# Editing a nanobody against a Mesotoga response regulatory domain

The target is a response regulatory domain-containing protein from Mesotoga.

Target sequence: MKILIVEDEKNIVLSLKLMLEKMGHDVVCTRSGVEALEISRKISPDLVLLDIVLPGMDGFLVCQAMRKESDTSKTPIIFISALSREEDIKKAFNAGANEYIVKPFTPEKIRETVEKWL

Starting nanobody (VHH), numbered sequentially along the chain: DVQLQESGGGSVQAGGSLTLSCTASGLSLSRRVVGWYRQAPGKERELIATIGSGGGIWYKDSVQGRFIITRDNTGDNTKSTVTLQMNRLKPEDTAVYYCNTEDFDRGISTWGQGTRVTVSS

Backbone model:
């Protein structure tokens, strides 16, 4: 399966990439919300892991944009974010999120959540 | 006038089930984020489940696997009911339960008045 990681923090990207590659997935990473939209159109990922706090376009806007485009409108989007306020969780689901994981996360939580949506 | 109304609260023995419903007047819930919150005695109100505008669902860990949030958009978009089915209830689930919806574009938050759930050991 092809998974897109949209995350600005290098240690988080490395951790997620290692977990997902161990599960047998192909992983593409980007640090920018604008690039995430471009990459999504090119590669048509089977699932997106998305942080909220990104340079330029934040994760809420990325999610909204993907939902508006027919090619990505149904792609599973899992938010992974340090933001734990109830308002941020509800805002993610207002934007069309499928799941929300608060950092820090365990390998088990990532595996379970990814398997649910693939 | 926009109003939310919860129903279905009551008293039940531990291990039992209850179904809560949330309906609205003055708006449709069919494409809105709707959250179920609860407030136990002496505690702050907490979000326990939400259903998103596109149908994505989130549960707080304490209710995951026991509670089921659904939205029934029967017919056109003029009527919608958001339901919280609560199974395998525990005494710690005793609280007043509220439904809520947000209009993030306008910064408007709408709440029901709450329905009481009491779970006896």
């Amino acid at each position: 399966m092809k998974i897109l990681i949209v995350e600005d923090e290098k240690n988080i990207v490395l951790s997620l990439k290692l977990m997902l590659e161990k599960m047998g997935h192909d992983v593409v990473c980007t640090r920018s919300g604008v690039e995430a939209l471009e990459i999504s159109r090119k590669i048509s990922p089977d699932l997106v892991l998305l942080d909220i706090v990104l340079p330029g376009m934040d994760g809420f806007l990325v999610c909204q944009a993907m939902r508006k485009e027919s090619d990505t409108s149904k792609t599973p989007i899992i938010f992974i974010s340090a933001l734990s306020r109830e308002e941020d969780i509800k805002k993610a689901f207002n934007a069309g999120a499928n799941e929300y994981i608060v950092k820090p996360f365990t390998p088990e939580k990532i595996r379970e959540t990814v398997e649910k949506w693939l | 006038d926009v109003q939310l109304q919860e129903s279905g609260g009551g008293s039940v023995q531990a291990g039992g089930s209850l179904t809560l419903s949330c309906t609205a007047s003055g708006l449709s819930l069919s494409r809105r984020v709707v959250g179920w919150y609860r407030q136990a005695p002496g505690k702050e109100r907490e979000l326990i489940a939400t259903i998103g505008s596109g149908g994505g669902i989130w549960y707080k860990d304490s209710v995951q696997g026991r509670f089921i949030i659904t939205r029934d958009n029967t017919g056109d978009n003029t009527k919608s009911t958001v339901t919280l089915q609560m199974n395998r209830l525990k005494p710690e689930d005793t609280a007043v339960y509220y439904c809520n919806t947000e209009d993030f574009d306008r910064g408007i938050s709408t709440w029901g008045q709450g329905t009481r759930v009491t779970v006896s050991s």

All structures and binding effects described here come from computer predictions, and none has been measured.

## CDR1 and CDR2 around the target's Phe93

The first design carries V33L/W58D, and it is predicted to bind the target far worse than the starting nanobody. Originally, the binder's Val33 in CDR1 rests against the target's Lys90 and Asn94, while Trp58 in CDR2 covers the target's Ile89 and Phe93. After the edits, the binder cannot be placed reliably, so there are no new contacts to interpret. A small, charged aspartate seems a poor replacement for an indole ring on a hydrophobic patch, but this design cannot separate the two edits.

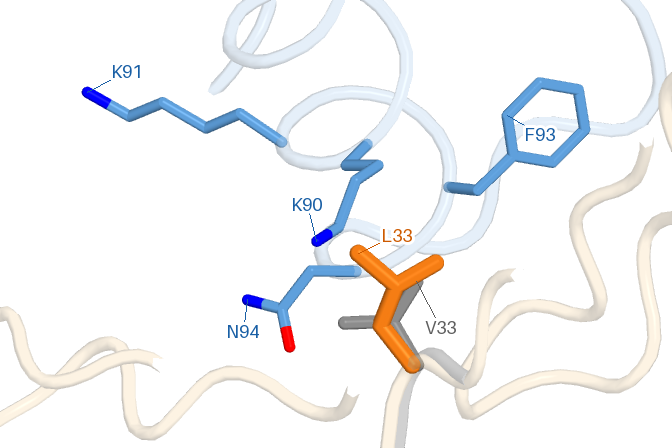
V33L is laid onto the earlier pose near the target's Lys90, Phe93 and Asn94, with the old side chain gray, the new one orange and target residues blue. In every panel, a dashed line is a polar contact in that particular model; the description keeps to bonds found in a majority of the models.

For the binder in complex with the target, G52S is predicted to be a strongly affinity-reducing change. The binder's Gly52, in CDR2, only grazes the target's Phe93, yet with serine there the complex becomes uncertain. Glycine fits tight spaces and allows unusual backbone angles, and either property could matter here. The starting nanobody remains the best design so far.

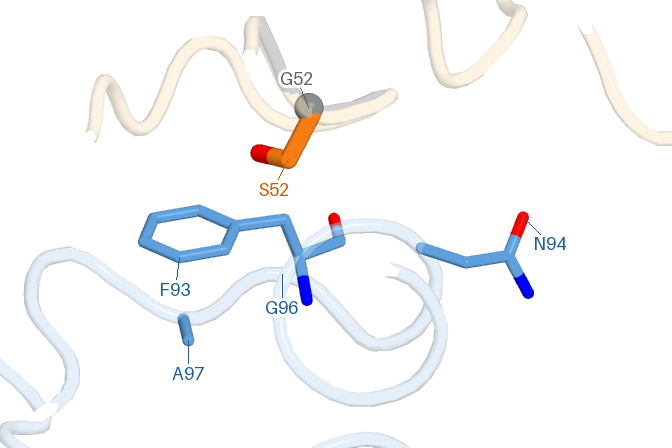
G52S is overlaid on the earlier pose beside the target's Phe93, Asn94, Gly96 and Ala97.

The predicted binding outcome for S53D/F104Y, compared with the best design so far, is a large loss. The binder's Ser53, in CDR2, hydrogen-bonds to the target's backbone at Phe93 and Asn94, using its own backbone for the first of these. Phe104, in CDR3, lies against the target's Lys90, Lys91 and Asn94. The variant has no dependable placement. Aspartate may sit badly near backbone carbonyls, or the tyrosine hydroxyl may lack room, and neither edit is kept.

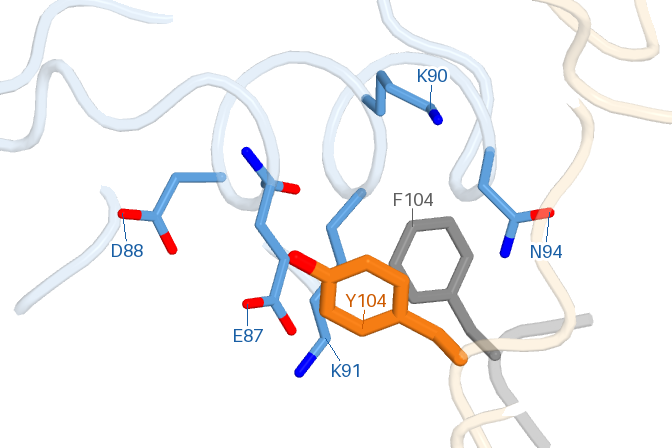
F104Y is shown on the earlier pose with the target's Glu87, Lys90, Lys91 and Asn94.

The V33Y/W58V variant is expected to bind the target far worse. It puts a bulky ring where the binder's Val33 meets the target's Lys90 and Asn94, and a short side chain where Trp58 spans the target's Ile89 and Phe93. No trustworthy complex results. Valine is hydrophobic but offers much less surface than tryptophan, so lost coverage is one possible cause and crowding at position 33 is another.

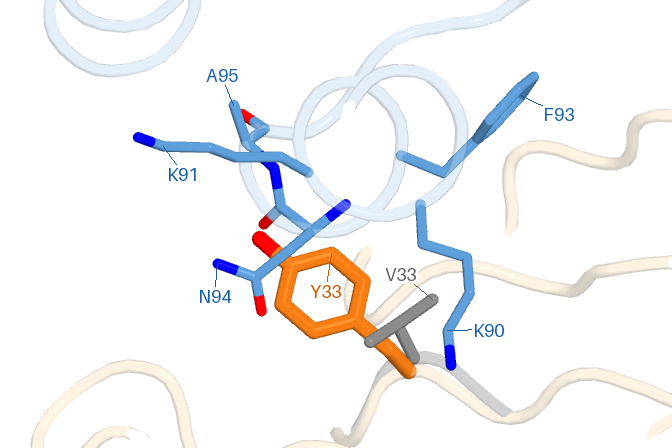
V33Y is set on the earlier pose near the target's Lys90, Phe93 and Asn94.

S53G/G56Q is modelled as a sharply affinity-reducing change. Both edits fall in CDR2, where Ser53 bonds to the target's backbone and Gly56 brushes the target's Phe93, Ala97 and Asn98. The variant's own contacts cannot be assigned. Adding a glycine at one position and removing one at another changes which shapes a loop prefers, which may disturb its fit.

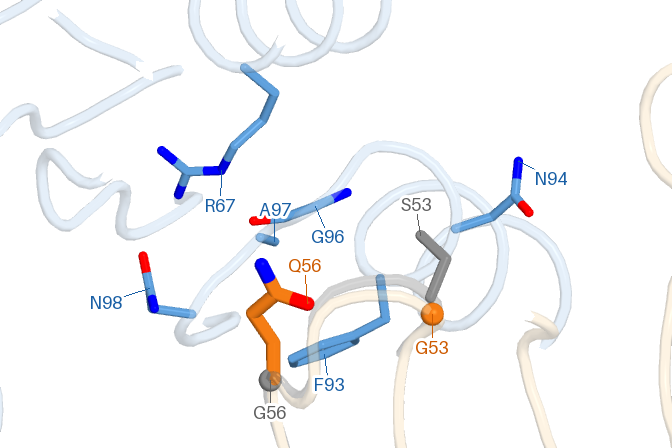
S53G/G56Q is overlaid on the earlier pose by the target's Phe93, Asn94, Ala97 and Asn98.

For G56D, the computed binding outcome is a large loss, and the starting nanobody is still the best design so far. The light contacts of the binder's Gly56 with the target's Phe93, Ala97 and Asn98 give way to an uncertain complex. This single edit shows that position 56 is sensitive in its own right. Such slight contacts do not explain the size of the effect, though loop shape or a poorly accommodated charge might.

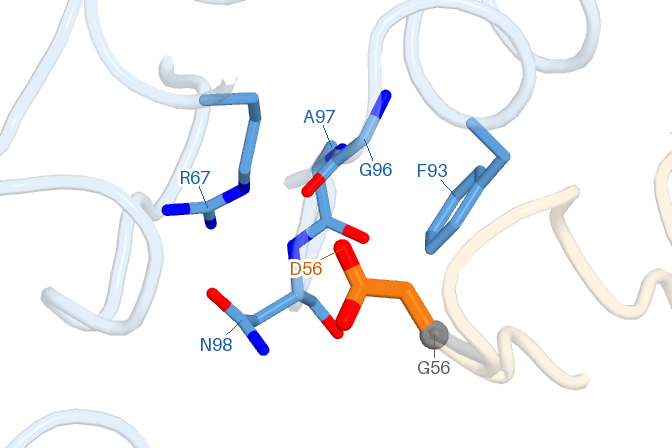
G56D appears on the earlier pose with the target's Arg67, Phe93, Ala97 and Asn98.

## CDR3 and the target's Lys90

The E102Y variant is predicted to bind the target far worse. The binder's Glu102, in CDR3, lies alongside the target's Lys90 and forms a salt bridge with it. With tyrosine, no reliable arrangement emerges. The likely reason is that a neutral, bulky ring cannot replace a carboxylate as the partner of a positively charged lysine.

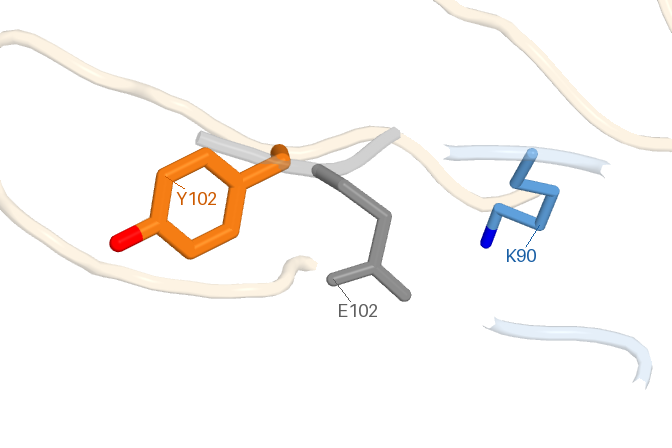
E102Y is laid onto the earlier pose next to the target's Lys90.

In the modelled complex, E102D is an affinity-enhancing change. The binder's Asp102 keeps the salt bridge to the target's Lys90 but gives up the additional packing that glutamate makes there. Taken with the tyrosine result, this suggests that charge matters more than contact area at this position. Aspartate is one methylene shorter and may hold its carboxylate in place with less flexibility to lose, although the contacts alone do not establish that. E102D is carried forward as the best design so far.

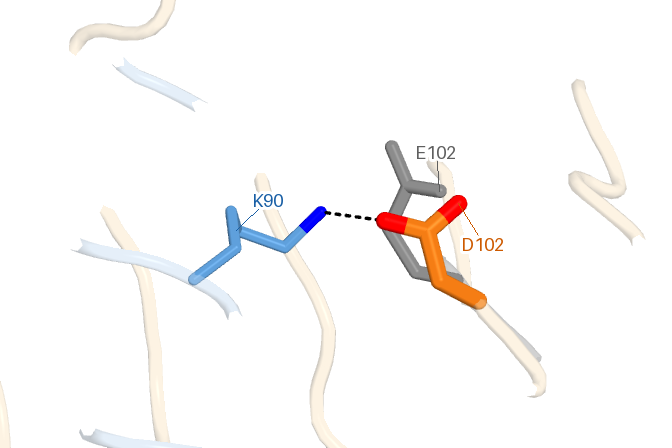
E102D is shown with the target's Lys90.

The predicted binding outcome for F104L, with the E102D design as the point of comparison, is a large loss. The ring of the binder's Phe104 lies across the target's Lys90, Lys91 and Asn94, whereas the leucine variant cannot be positioned with confidence. Lysine has a long hydrocarbon stem beneath its charged tip, and a flat ring can cover such stems well. Branched leucine is also hydrophobic, but it probably lacks the necessary shape or reach.

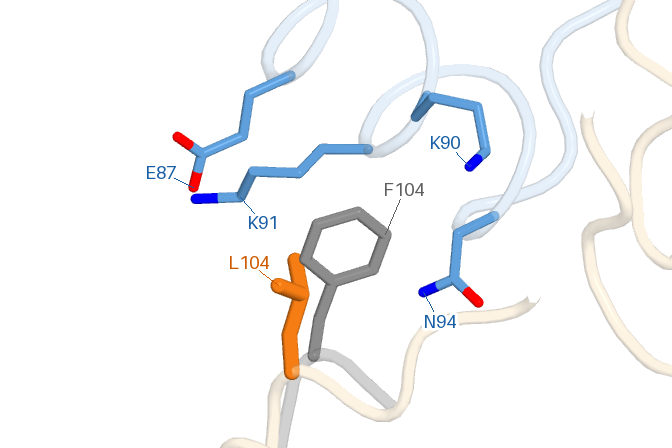
F104L is set on the earlier pose among the target's Glu87, Lys90, Lys91 and Asn94.

## Along the target's helix and the adjoining loop

The T50Q variant is computed to bind the target far worse. The binder's Thr50, in CDR2, sits against the target's Phe93, and replacing it leaves the interface unresolved. Threonine is compact and has a methyl group to offer an aromatic ring. Glutamine is longer and ends in a polar amide, which may find neither room nor a hydrogen-bond partner here.

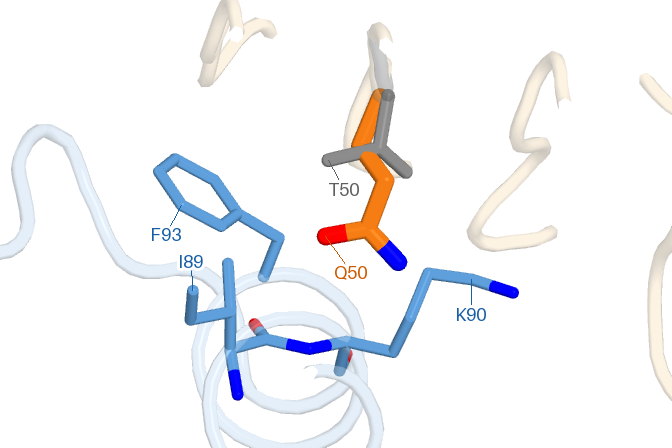
T50Q is overlaid on the earlier pose beside the target's Ile89, Lys90 and Phe93.

T50L/G52R is predicted to reduce affinity greatly. The binder's Thr50 and Gly52 both adjoin the target's Phe93, the glycine only lightly, and the variant yields no contacts that can be trusted. Both edits add bulk near the same ring, and arginine also adds a charge. Crowding is a reasonable inference, though the share of each edit is unknown.

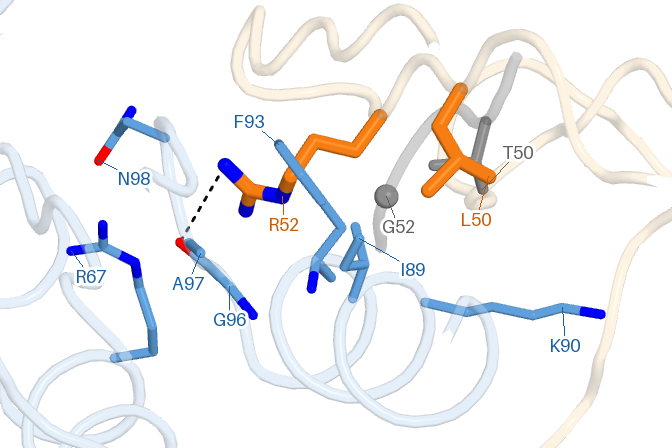
T50L/G52R is shown with the target's Ile89, Lys90, Phe93 and Ala97.

Against the best design so far, the expected binding outcome for S53H/W58M is a large loss. Histidine brings a ring to the spot where the binder's Ser53 approaches the target's backbone at Phe93 and Asn94. Methionine substitutes a flexible chain for the broad face that Trp58 presents to the target's Ile89 and Phe93. The resulting complex is too uncertain to read, and either change of shape could be responsible.

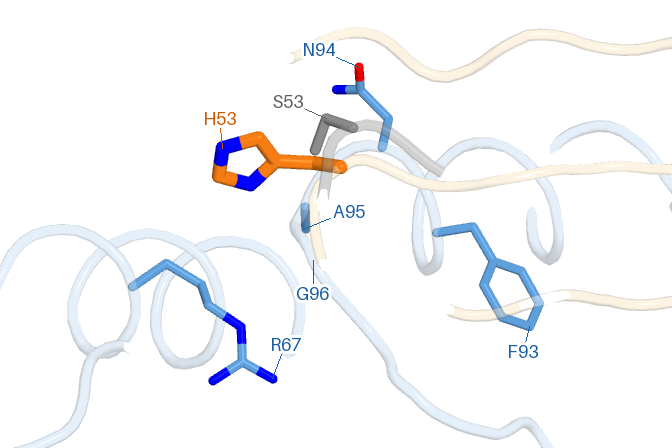
S53H is shown near the target's Phe93, Asn94, Ala95 and Gly96.

The F104S variant is predicted to bind the target much worse. Serine removes the ring with which the binder's Phe104 covers the target's Lys90, Lys91 and Asn94, and no convincing placement remains. Those target residues are all polar or charged, yet a small polar partner does not appear to suit them. Together with the leucine result, this points to a need for a broad packing surface.

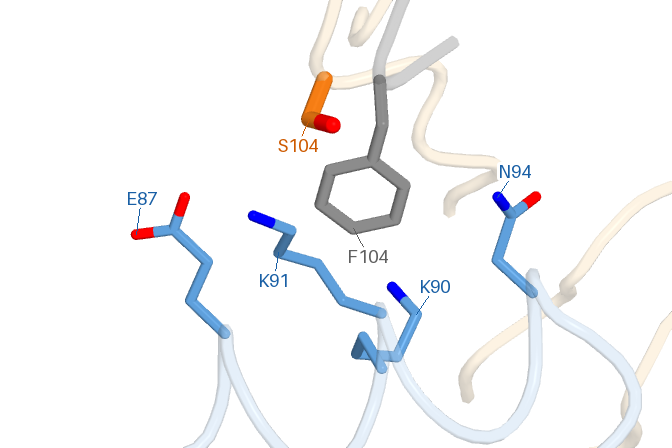
F104S appears on the earlier pose with the target's Glu87, Lys90, Lys91 and Asn94.

For the modelled complex, G52D is a strongly affinity-reducing change. The binder's Gly52 makes only glancing contact with the target's Phe93, and the aspartate variant has no well-defined interface. Burying a charge beside an aromatic ring would be costly. However, neutral serine also fares badly, so charge is unlikely to be the whole explanation.

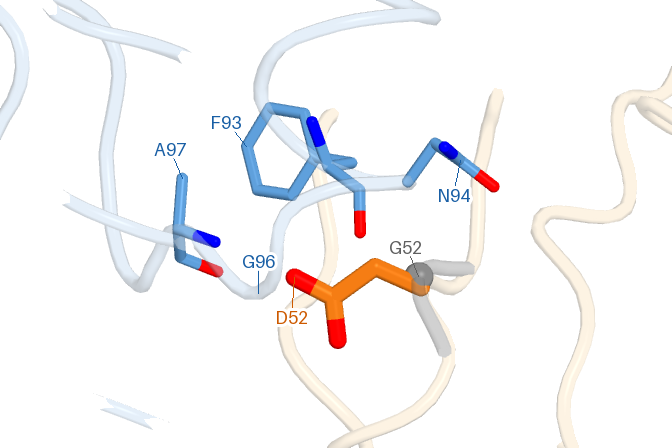
G52D is laid onto the earlier pose by the target's Phe93, Asn94, Gly96 and Ala97.

The computed binding outcome for G56M/W58N is a heavy loss relative to the E102D design. The binder's Gly56 skims the target's Phe93 and the loop residues Ala97 and Asn98, while Trp58 covers the target's Ile89 and Phe93. Where the replacements would sit is unclear. The design gives up both a glycine that is sensitive to aspartate and a large hydrophobic surface, so either edit or both may contribute.

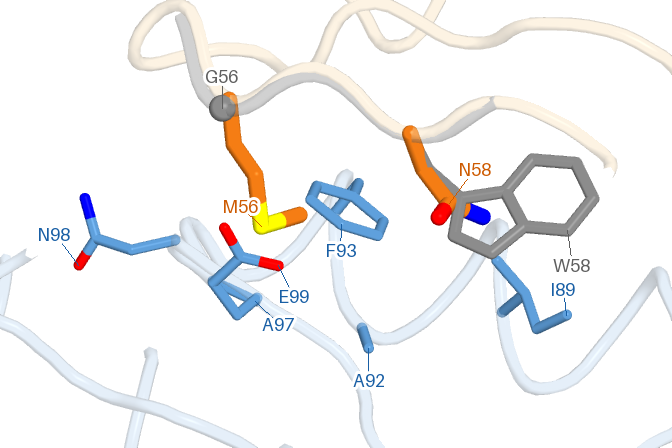
G56M/W58N is set on the earlier pose near the target's Ile89, Phe93, Ala97 and Asn98.

The G52L variant is expected to bind the target far worse. Leucine might seem able to turn the faint contact between the binder's Gly52 and the target's Phe93 into useful hydrophobic packing, but no credible complex forms. Small polar, acidic and hydrophobic replacements have now each failed as single edits. The simplest reading is that this position needs glycine's small size or its backbone freedom.

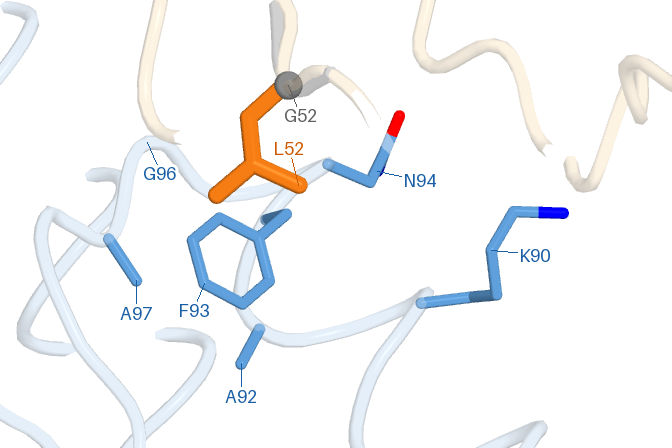
G52L is overlaid on the earlier pose with the target's Phe93, Asn94, Gly96 and Ala97.

## The helix face from Ile89 to Asn94 of the target

N100T is predicted to be a strongly affinity-reducing change. The binder's Asn100, in CDR3, hydrogen-bonds to the target's Lys90, the same lysine that pairs with the binder's Asp102. The threonine variant cannot be placed dependably. Threonine can also accept a hydrogen bond, but its oxygen sits closer to the backbone and may not reach the lysine.

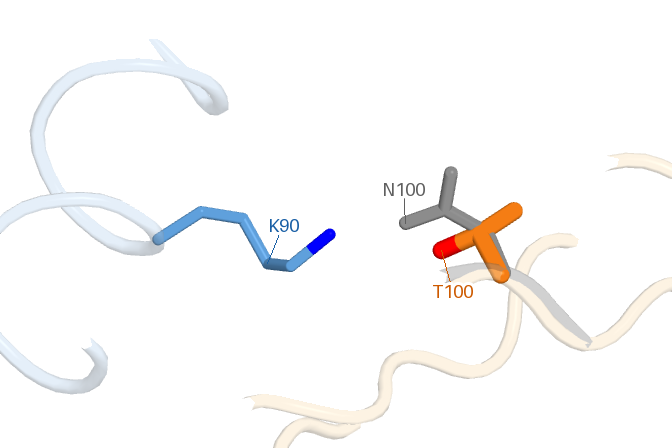
N100T is shown on the earlier pose beside the target's Lys90.

For V33H/W58I, the modelled binding outcome is a large loss, leaving E102D as the best design so far. Histidine puts a polar ring where the binder's Val33 meets the target's Lys90 and Asn94, and isoleucine shrinks the surface that Trp58 offers the target's Ile89 and Phe93. The new contacts are undetermined. Every design lacking Trp58 has fared badly, which suggests that the ring matters, but each also carries a second edit.

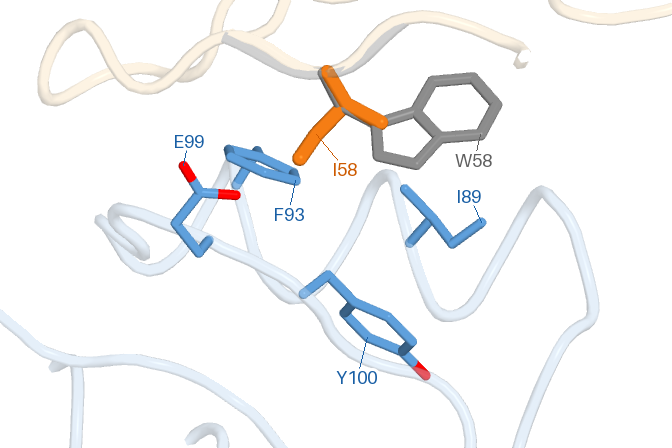
W58I is laid onto the earlier pose near the target's Ile89, Phe93, Glu99 and Tyr100.

The V33L/S53P variant is predicted to bind the target better, and both edits join E102D. The binder's Leu33 retains valine's contacts with the target's Lys90 and Asn94 and also reaches Phe93. The binder's Pro53 loses serine's hydrogen bonds to the target's backbone and instead rests against its Asn94. Proline has neither a backbone NH nor a hydroxyl to donate, but its ring may steady CDR2 in a suitable shape. Added packing or a stiffer loop could therefore outweigh the lost bonds, though neither edit is tested alone. Since Leu33 is acceptable here, W58D becomes the likelier cause of the loss with V33L/W58D.

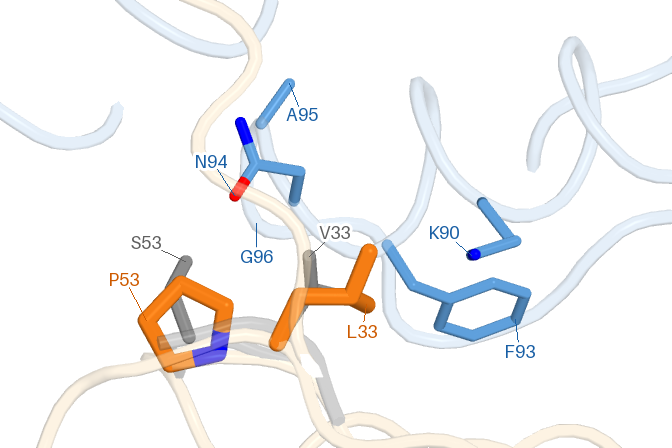
V33L/S53P is shown with the target's Lys90, Phe93 and Asn94.

## The whole interface

The best design overall carries V33L/S53P/E102D. It is predicted to bind far better than the starting nanobody, and its interface is modelled with confidence.

Final sequence: DVQLQESGGGSVQAGGSLTLSCTASGLSLSRRLVGWYRQAPGKERELIATIGPGGGIWYKDSVQGRFIITRDNTGDNTKSTVTLQMNRLKPEDTAVYYCNTDDFDRGISTWGQGTRVTVSS

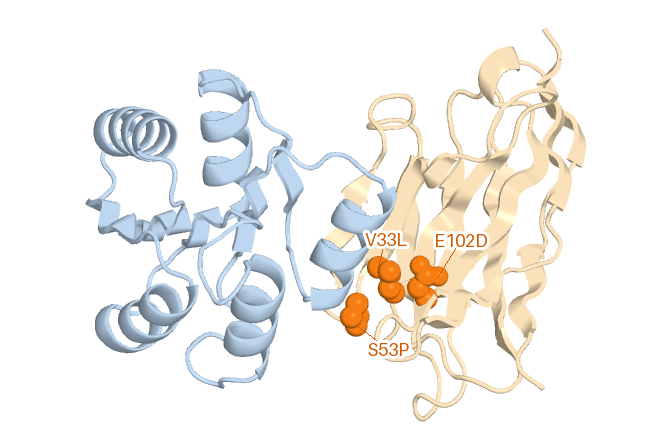
The final complex is shown with the target pale blue, the binder pale orange and the side chains changed by V33L/S53P/E102D as orange spheres.

The predictions favor a binder organized around the target's Lys90 and Phe93. Lys90 takes hydrogen bonds from the binder's Tyr37 and Asn100 and a salt bridge from position 102, where aspartate is preferred to glutamate. The binder's Phe104 supplies a flat surface over the target's Lys90, Lys91 and Asn94. Its Leu47 lies against the target's Glu86 and Lys90 and makes a backbone hydrogen bond to Glu86. Tyr37 and Leu47 are framework residues that no design changes, so their tolerance is unknown.

Around the target's Phe93, the predictions favor a close fit from the binder: compact Thr50, glycines at 52 and 56, and probably the large ring of Trp58, which also covers the target's Ile89. The nonpolar pair Leu33 and Pro53 is favored beside the target's Asn94, even at the cost of hydrogen bonds.

The edits to avoid, on these predictions, are those that add side chains at the binder's Gly52 or Gly56, lengthen Thr50, shorten Asn100, exchange the acid at 102 for a neutral ring, or remove the aromatic surface of Phe104 and, less certainly, Trp58.